Scientist: The target is a bacterial tRNA-specific adenosine deaminase, with this sequence: MRLTPMEIALLEAQSAKKQAEIPVGAVITHGKTIIARAGNYIKTPYDPTGHAEMRVIRIACQIFKSERIPECDLYVTLEPCAMCAAAISFARIRNLYYATQDSKGGAIEHGPRFYQQPTCHHRPNVYSGFKEREATLLLKDFFSQKRRKK

The starting minibinder is: QDFSNVKIVGNNEPFDPKDAVKHLVEVLMTMDPDMTEKQARKIAKKAVKKYLERRGDKRAKVLLN

In silico complex, binder last:
């Protein structure tokens, strides 16, 4: 049984949860090949930009030795924020797949709707709903446990 | 796996519904190794139709007839 890119992103999200990070995971593929995988890594390194998307973009760009990776696709468990949406555009990523929406911090279908803005010169094709239930439950479980521990 | 909520959120360039269906079939079958091409096409056509409807594109009626 073979794990799909979004399933791998969910494993990265679960790994982030074990480190007390918000459980968001991301994967970059080139064709059928997994190029990079990572979870949120914000609190441990004190890096407010340490979103899963940023980490996989940096890894993939180093592997290809290019700031543009137009043949790559990005899978992420949560709707990207404005920072990550812009980074995805700068990297020229071909397709963006996200599992569940983020009405509070998401920037694709919510908030600034970054890819509809006139200063966004490149946008991916965007799809959502892959593993939506699993991603939603993981986030709900994380925030529920955090409230109890406080 | 439940793919009933899969949707096209946005698409770059002039939108070609036939290419979009073909692409989404490939993605769905990659995401679910047990899914048949027939099942994937049904889901993909629904997602493409909904996207065309959200844009007010009359091709939503022609494409799926």
């Amino acid at each position: 049984m073979r794990l799909t890119p979004m399933e791998i992103a969910l494993l990265e999200a679960q790994s982030a949860k074990k480190q007390a990070e918000i459980p968001v995971g991301a994967v970059i593929t080139h064709g059928k090949t997994i190029i990079a995988r990572a979870g949120n890594y914000i609190k441990t390194p004190y890096d407010p930009t340490g979103h899963a998307e940023m980490r996989v973009i940096r890894i993939a760009c180093q592997i290809f030795k290019s700031e543009r990776i137009p043949e790559c696709d990005l899978y992420v468990t949560l709707e990207p924020c404005a920072m990550c949406a812009a980074a995805i555009s700068f990297a020229r990523i071909r397709n963006l797949y996200y599992a569940t929406q983020d009405s509070k911090g998401g920037a694709i279908e919510h908030g600034p709707r970054f890819y509809q803005q006139p200063t966004c010169h490149h946008r991916p094709n965007v799809y959502s709903g892959f593993k939506e239930r699993e991603a939603t439950l993981l986030l709900k479980d994380f925030f529920s446990q955090k409230r109890r521990k406080k | 796996q439940d793919f009933s909520n899969v949707k096209i959120v946005g698409n770059n360039e002039p939108f070609d519904p036939k290419d979009a269906v073909k692409h989404l079939v490939e993605v769905l079958m990659t995401m679910d190794p047990d899914m048949t091409e027939k099942q994937a096409r049904k889901i993909a056509k629904k997602a493409v139709k909904k996207y065309l409807e959200r844009r007010g594109d009359k091709r939503a009626k022609v494409l799926l007839n």

Colleague: Every structure and binding outcome here is a computed prediction rather than a measurement.

Scientist: Is I8T likely to make the binder stickier toward the target?

Colleague: No, likely far less sticky. The binder's I8 sits in a strand and rests against target Y127, whereas the threonine variant has no reliable modelled placement. A smaller, polar side chain probably covers that aromatic ring poorly.

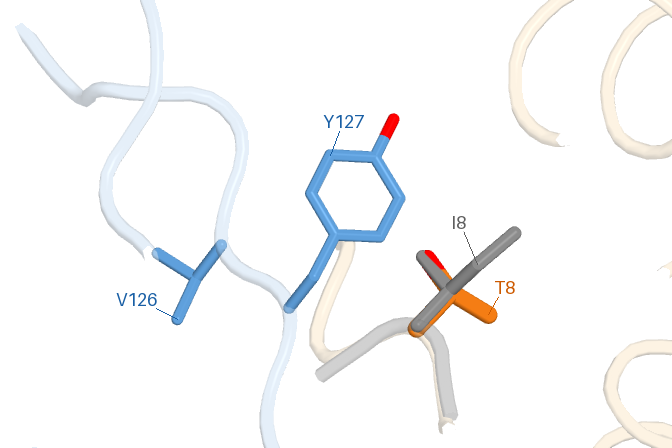
I8T with target V126 and Y127, showing the old side chain in gray, the new in orange and target residues in blue. Here and below, any dashes link polar atoms that lie close in one sampled model; only those that persist from model to model count as bonds in the text.

Scientist: Would N11R make a stronger or a weaker candidate?

Colleague: Stronger, by prediction, and it becomes the incumbent, the design that the next mutation builds on. The loop asparagine hydrogen-bonds to target R123 and N125. Arginine gives up those bonds but lies along N125 and reaches Y127, touching it and hydrogen-bonding to it. Its longer reach plausibly explains the gain.

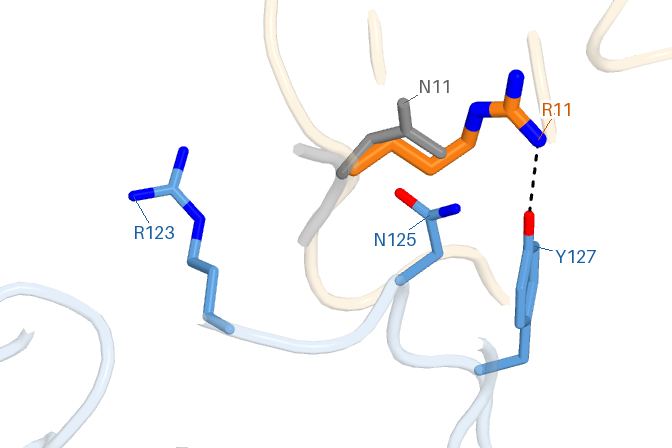
N11R with target R123, N125 and Y127.

Scientist: In what direction, if any, would V9H move binding?

Colleague: Downward, in the prediction, so valine stays. Histidine keeps this strand position's contacts, touches target I108 and adds hydrogen bonds to Y98, E109 and S128. However, binder N5 loses its bond to target E132, and binder N12 loses bonds to target R123 and N125. Those losses may outweigh the local gains.

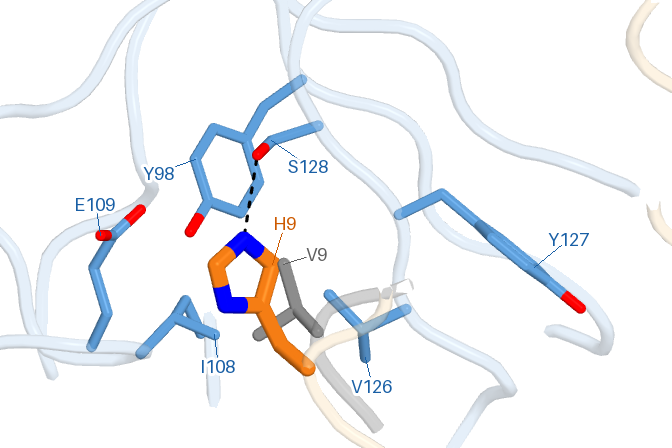
V9H with target Y98, I108, E109 and S128.

Scientist: How does N12W fare against the incumbent?

Colleague: It is predicted to fare far worse. The loop asparagine hydrogen-bonds to target R123 and N125. Tryptophan instead leans on target Y115 and R123 and bonds to the P124 backbone. Accommodating so large a ring may pull the loop out of position.

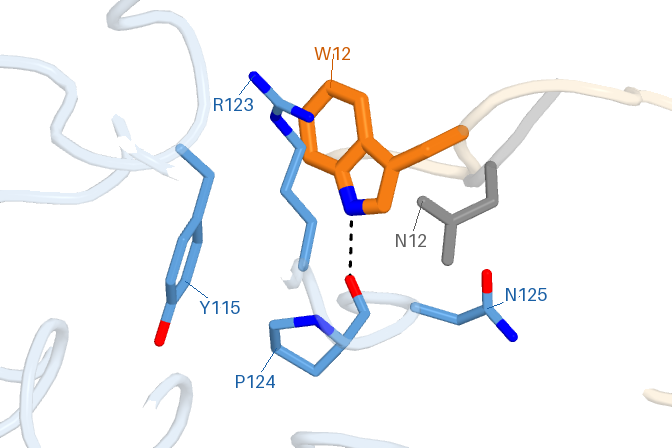
N12W with target Y115, R123, P124 and N125.

Scientist: Does L24I strengthen binding?

Colleague: No, predicted binding stays about the same, and leucine is kept. Both side chains reach from the binder's helix to target Y127, so either hydrophobic shape seems adequate.

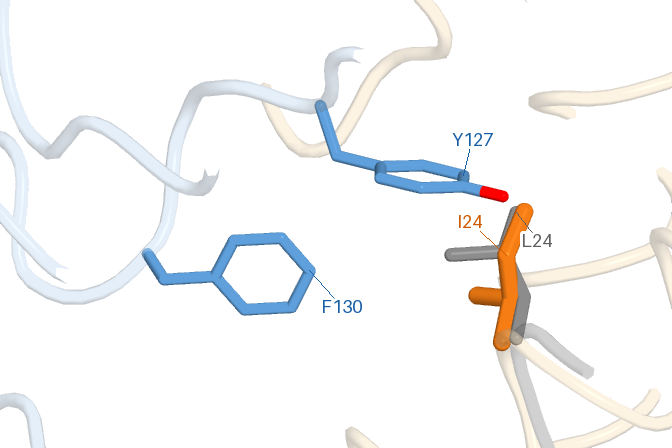
L24I with target Y127 and F130.

Scientist: Is M31L likely to make the binder stickier?

Colleague: No, it is expected to be less sticky. From the helix, methionine nestles against target Y75 and F130. Leucine keeps F130 but trades Y75 for target T4, suggesting that the longer, flexible chain spans the aromatic rings better.

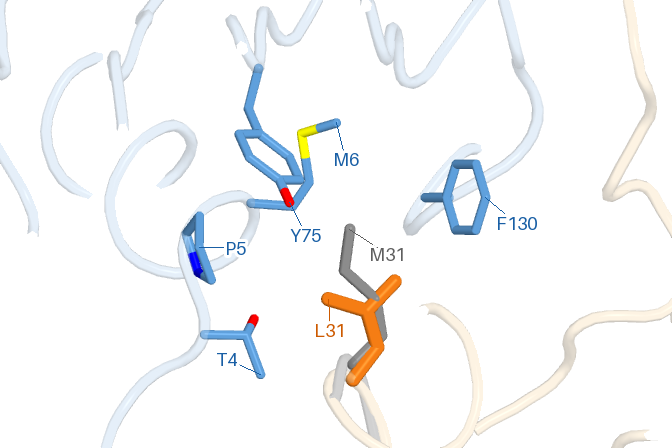
M31L with target T4, Y75 and F130.

Scientist: Would T30I be a stronger or a weaker candidate?

Colleague: Stronger, the prediction suggests, so it joins N11R in the incumbent. Threonine at this helix position only grazes target T4, while isoleucine settles against target P5. A larger nonpolar side chain probably suits the proline ring.

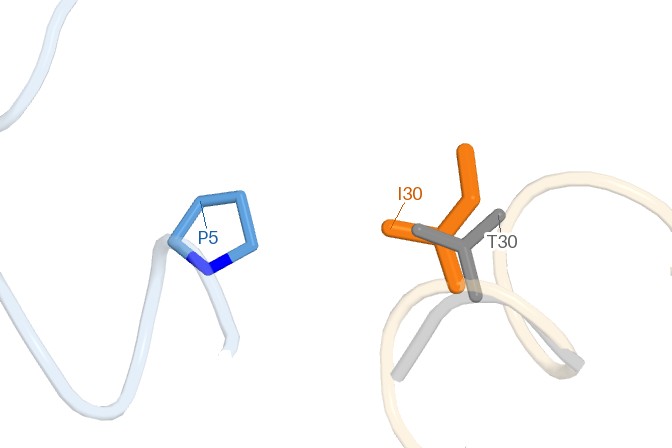
T30I with target P5.

Scientist: Which way, if at all, would N12P move binding?

Colleague: Predicted binding stays put, and the incumbent keeps asparagine. Proline replaces the loop's hydrogen bonds to target R123 and N125 with close packing. Elsewhere, binder H23 gains bonds to target N95 and Y127, while binder R11 stops resting on Y127. The exchanges appear to cancel.

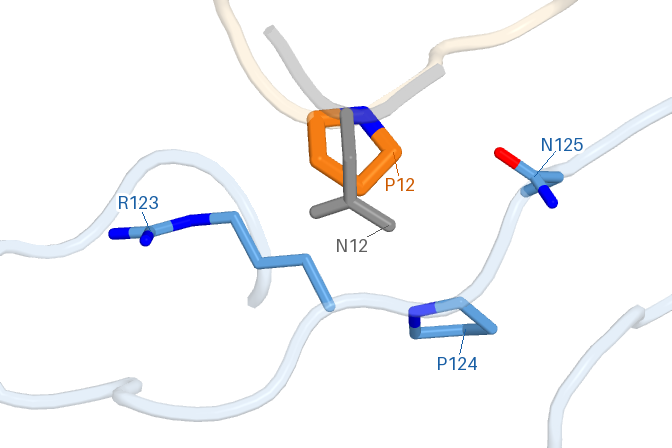
N12P with target R123, P124 and N125.

Scientist: How do V9H, G10V and A60V fare together?

Colleague: They fare worse in the prediction. In the binder's strand, H9 again bonds to target Y98, E109 and S128, and V10 adds contact with target Y115, R123 and V126. Binder position 60 has no lasting contact either way. The cost may lie elsewhere: binder N5 loses target E132, binder K7 loses its salt bridge to target E109, and binder R11 no longer lies against target Y127.

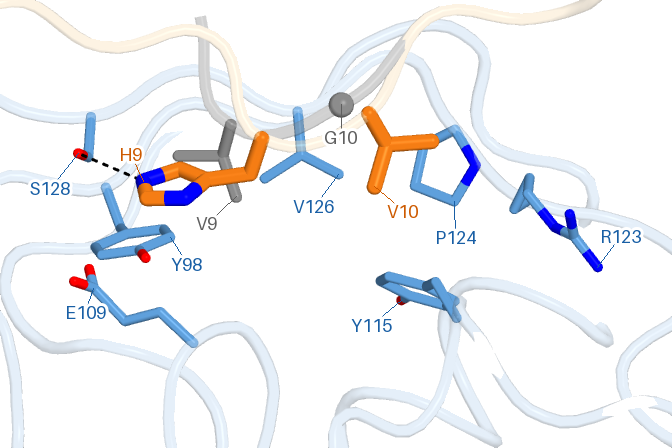
V9H and G10V with target Y98, E109, Y115, R123 and S128.

Scientist: Does G10A strengthen binding?

Colleague: No, computed binding is about the same, so glycine remains. Alanine preserves the strand's backbone hydrogen bond to target V126 and adds a methyl contact there, apparently too little to matter.

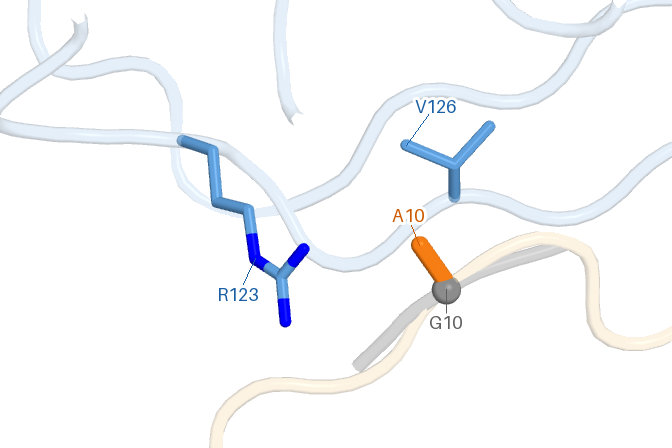
G10A with target R123 and V126.

Scientist: Are V9H, G10V and P17A likely to make the binder stickier?

Colleague: No, the prediction is less sticky. Binder H9 bonds to target Y98 and S128, and binder V10 meets target Y115, R123 and V126. Position 17, in the binder's helix, stays out of the interface. Binder H23 and P33 gain contacts, but N5, K7 and R11 suffer the same losses as with A60V. That repetition points toward the shared strand mutations.

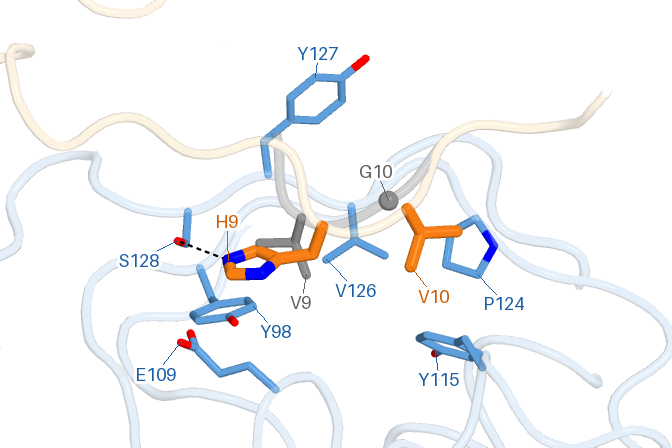
V9H and G10V with target Y98, Y115, V126 and S128.

Scientist: Would K7E, E13R and D34S give a stronger or a weaker candidate?

Colleague: A far weaker one, as modelled. K7E keeps the strand's backbone bond to target S128, but turns the salt bridge with target E109 into a meeting of negative charges. In the binder's loops, position 13 has no stable contact, position 34 loses a faint one with target M1, and N12 loses a bond to target N125. Repulsion is a plausible cause, though this round does not isolate it.

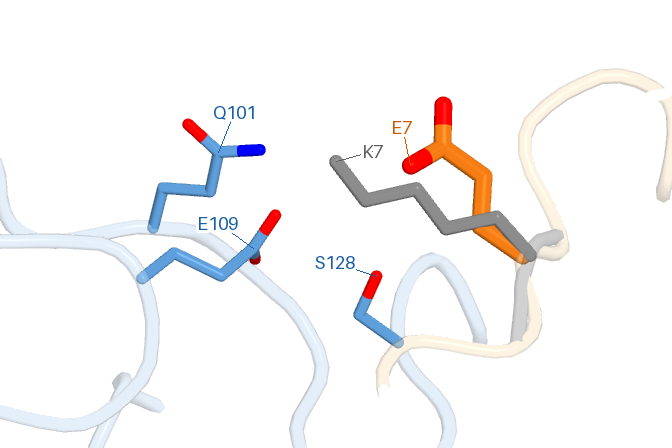
K7E with target Q101, E109 and S128.

Scientist: In what direction, if any, would D2E move binding?

Colleague: In neither direction, by prediction, and it is not adopted. Neither acidic side chain engages the target consistently from this loop near the binder's N-terminus. Binder P33 gains contact with target T4, without evident benefit.

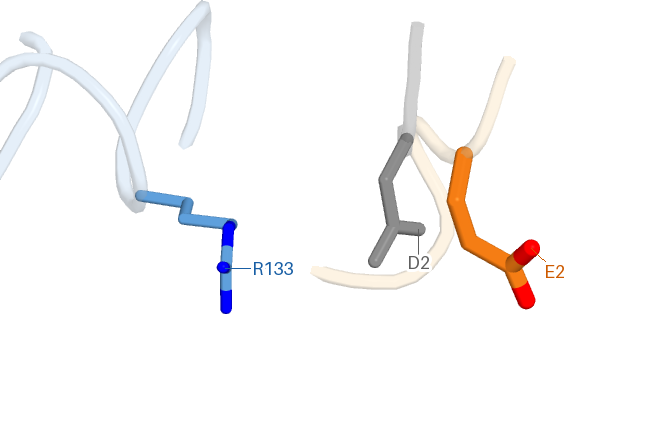
D2E with target R133.

Scientist: How does the combination of V9H, G10V and N12P fare?

Colleague: It is predicted to fare better, and all three enter the incumbent. Binder H9 bonds to target Y98, E109 and S128, and binder V10 fits against target Y115, R123 and V126. Proline gives up the asparagine's hydrogen bonds and only brushes target N125, which now bonds to binder R11. Binder H23 switches its hydrogen bond from target Y97 to Y127.

Scientist: Why would that work when N12P alone makes no difference?

Colleague: This time the binder gains the strand contacts while N5 keeps target E132 and K7 keeps target E109. Proline restricts the backbone, so it may shape the adjoining loop to accommodate the new strand residues. The benefit appears to belong to the combination.

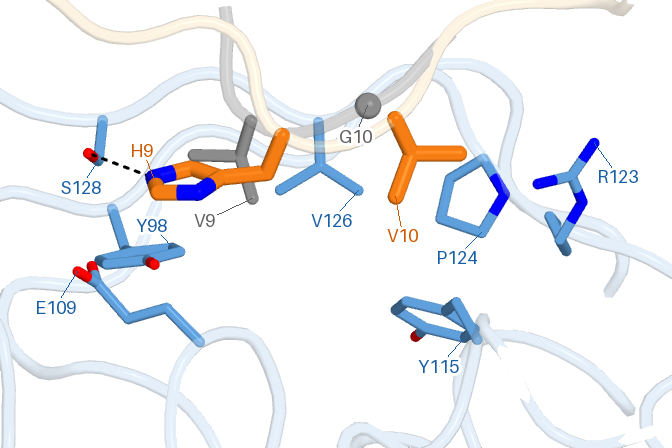
V9H and G10V with target Y98, E109, Y115, R123 and S128.

Scientist: Do R11W, H23S and D34L strengthen binding?

Colleague: No, predicted binding gets much weaker. Tryptophan touches target N125 and Y127 but lacks arginine's hydrogen bonds to them. Serine loses the helix histidine's hold on those same residues, and leucine loses a marginal contact with target M1. Stripping polar bonds from the N125 and Y127 patch may be the main cost, but the mutations' effects cannot be separated.

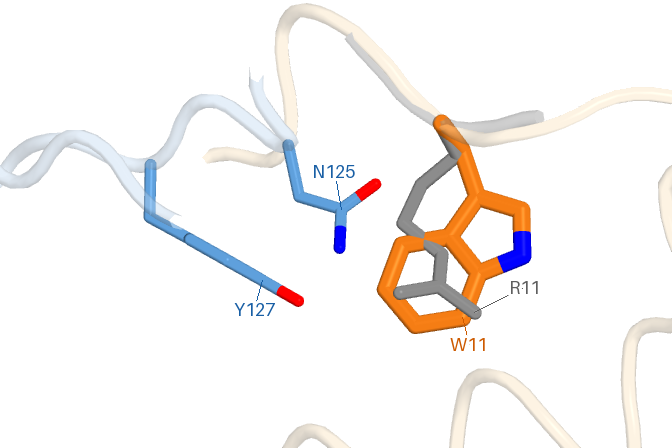
R11W with target N125 and Y127.

Scientist: Is D34E likely to make the binder stickier?

Colleague: No, expected binding is unchanged, so aspartate stays. The longer glutamate makes fuller contact with target M1, but this touch between a binder loop and the target's terminus seems to add little.

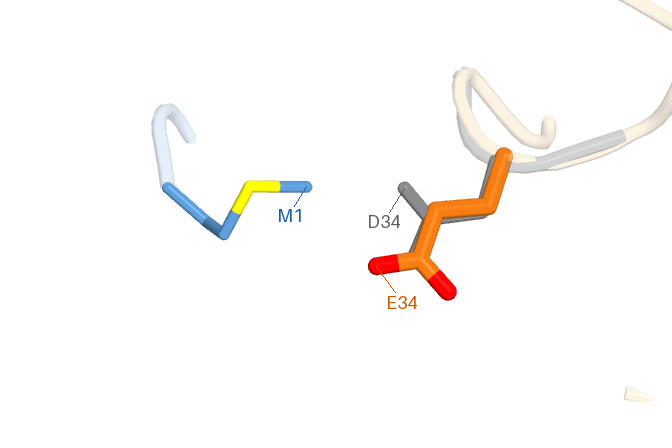
D34E with target M1.

Scientist: Would K7I, H9Y and R11I make a stronger or a weaker candidate?

Colleague: Far weaker, by prediction, with no dependable bound arrangement to inspect. In the incumbent, K7 pairs with target E109, H9 bonds to target Y98, E109 and S128, and R11 bonds to target N125 and Y127. Isoleucine side chains cannot make such bonds, and tyrosine may be too large for histidine's place, so any of the three could contribute.

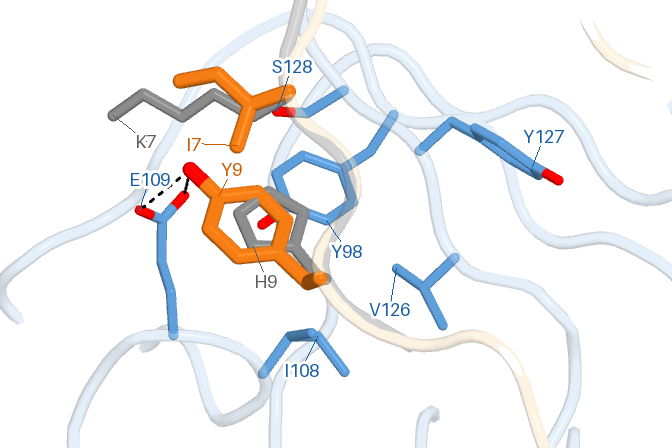
H9Y and K7I with target Y98, I108, E109 and S128.

Scientist: Which way, if at all, would E13R move binding?

Colleague: Modelled binding stays put, and glutamate is retained. This loop residue only skims target R123. Arginine brings a like charge nearby, but the side chains may be mobile or solvated enough to tolerate it.

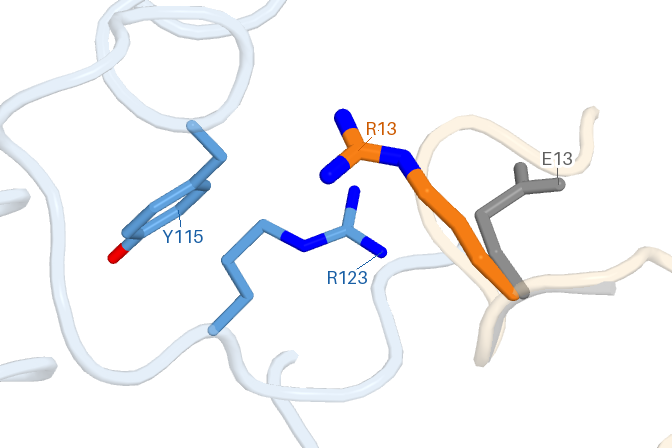
E13R with target Y115 and R123.

Scientist: How do K7N, R11A and H23Y fare against the incumbent?

Colleague: They fare far worse in the prediction. Asparagine keeps the backbone bond to target S128 but loses the E109 salt bridge. Alanine gives up the hydrogen bonds to target N125 and Y127. Tyrosine still touches target Y127 and now bonds to N95 and Y97, yet the new contacts apparently cannot offset the losses. No single mutation can be assigned the blame.

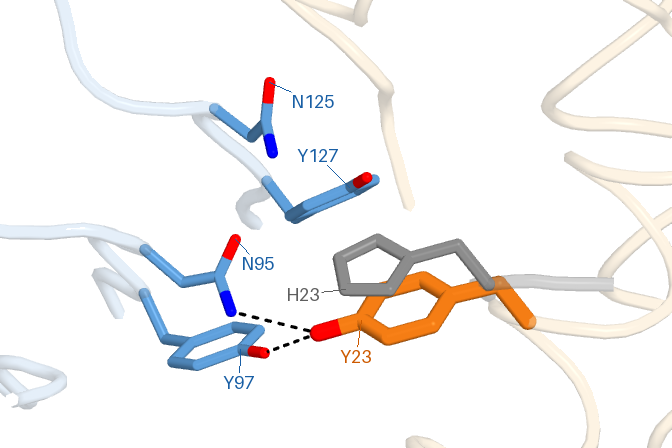
H23Y with target N95, Y97, N125 and Y127.

Scientist: Which design comes out best overall?

Colleague: The one carrying V9H, G10V, N11R, N12P and T30I. It has a confidently modelled interface and is predicted to bind far better than the start: QDFSNVKIHVRPEPFDPKDAVKHLVEVLMIMDPDMTEKQARKIAKKAVKKYLERRGDKRAKVLLN

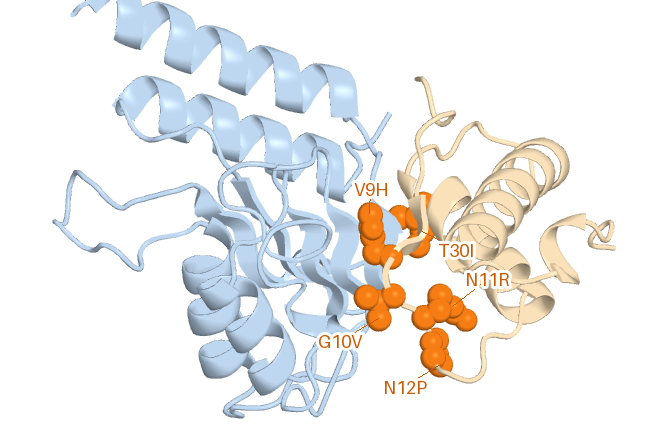
The final complex, with the target in pale blue, the binder in pale orange and side chains that differ from the start as orange spheres.

Scientist: What does this target want from a binder?

Colleague: The predictions favor a strand that pairs its backbone with target V126 and S128. Along it, they favor a positive charge at binder position 7 for target E109 and a hydrophobic side chain at 8 for target Y127. Histidine at 9 bonds to target Y98, E109 and S128, and valine at 10 covers target Y115, R123 and V126, but that pair helps here only alongside proline at 12. Binder position 11 suits a long hydrogen-bond donor reaching target N125 and Y127, a patch that binder H23 also meets.

On the binder's helix, the favored design sets nonpolar L24, V27 and M31 against the target's aromatic surface of Y75, Y97, Y127 and F130, with methionine preferred over leucine at 31. Isoleucine is favored at 30, although its contact with target P5 is not a steady feature of the final model.

The predictions argue against threonine at binder position 8 and tryptophan at 12. Less directly, they discourage an acid facing target E109, removing the polar bonds of binder positions 7, 11 and 23, and gaining new contacts at the expense of existing ones, such as the bond from binder N5 to target E132.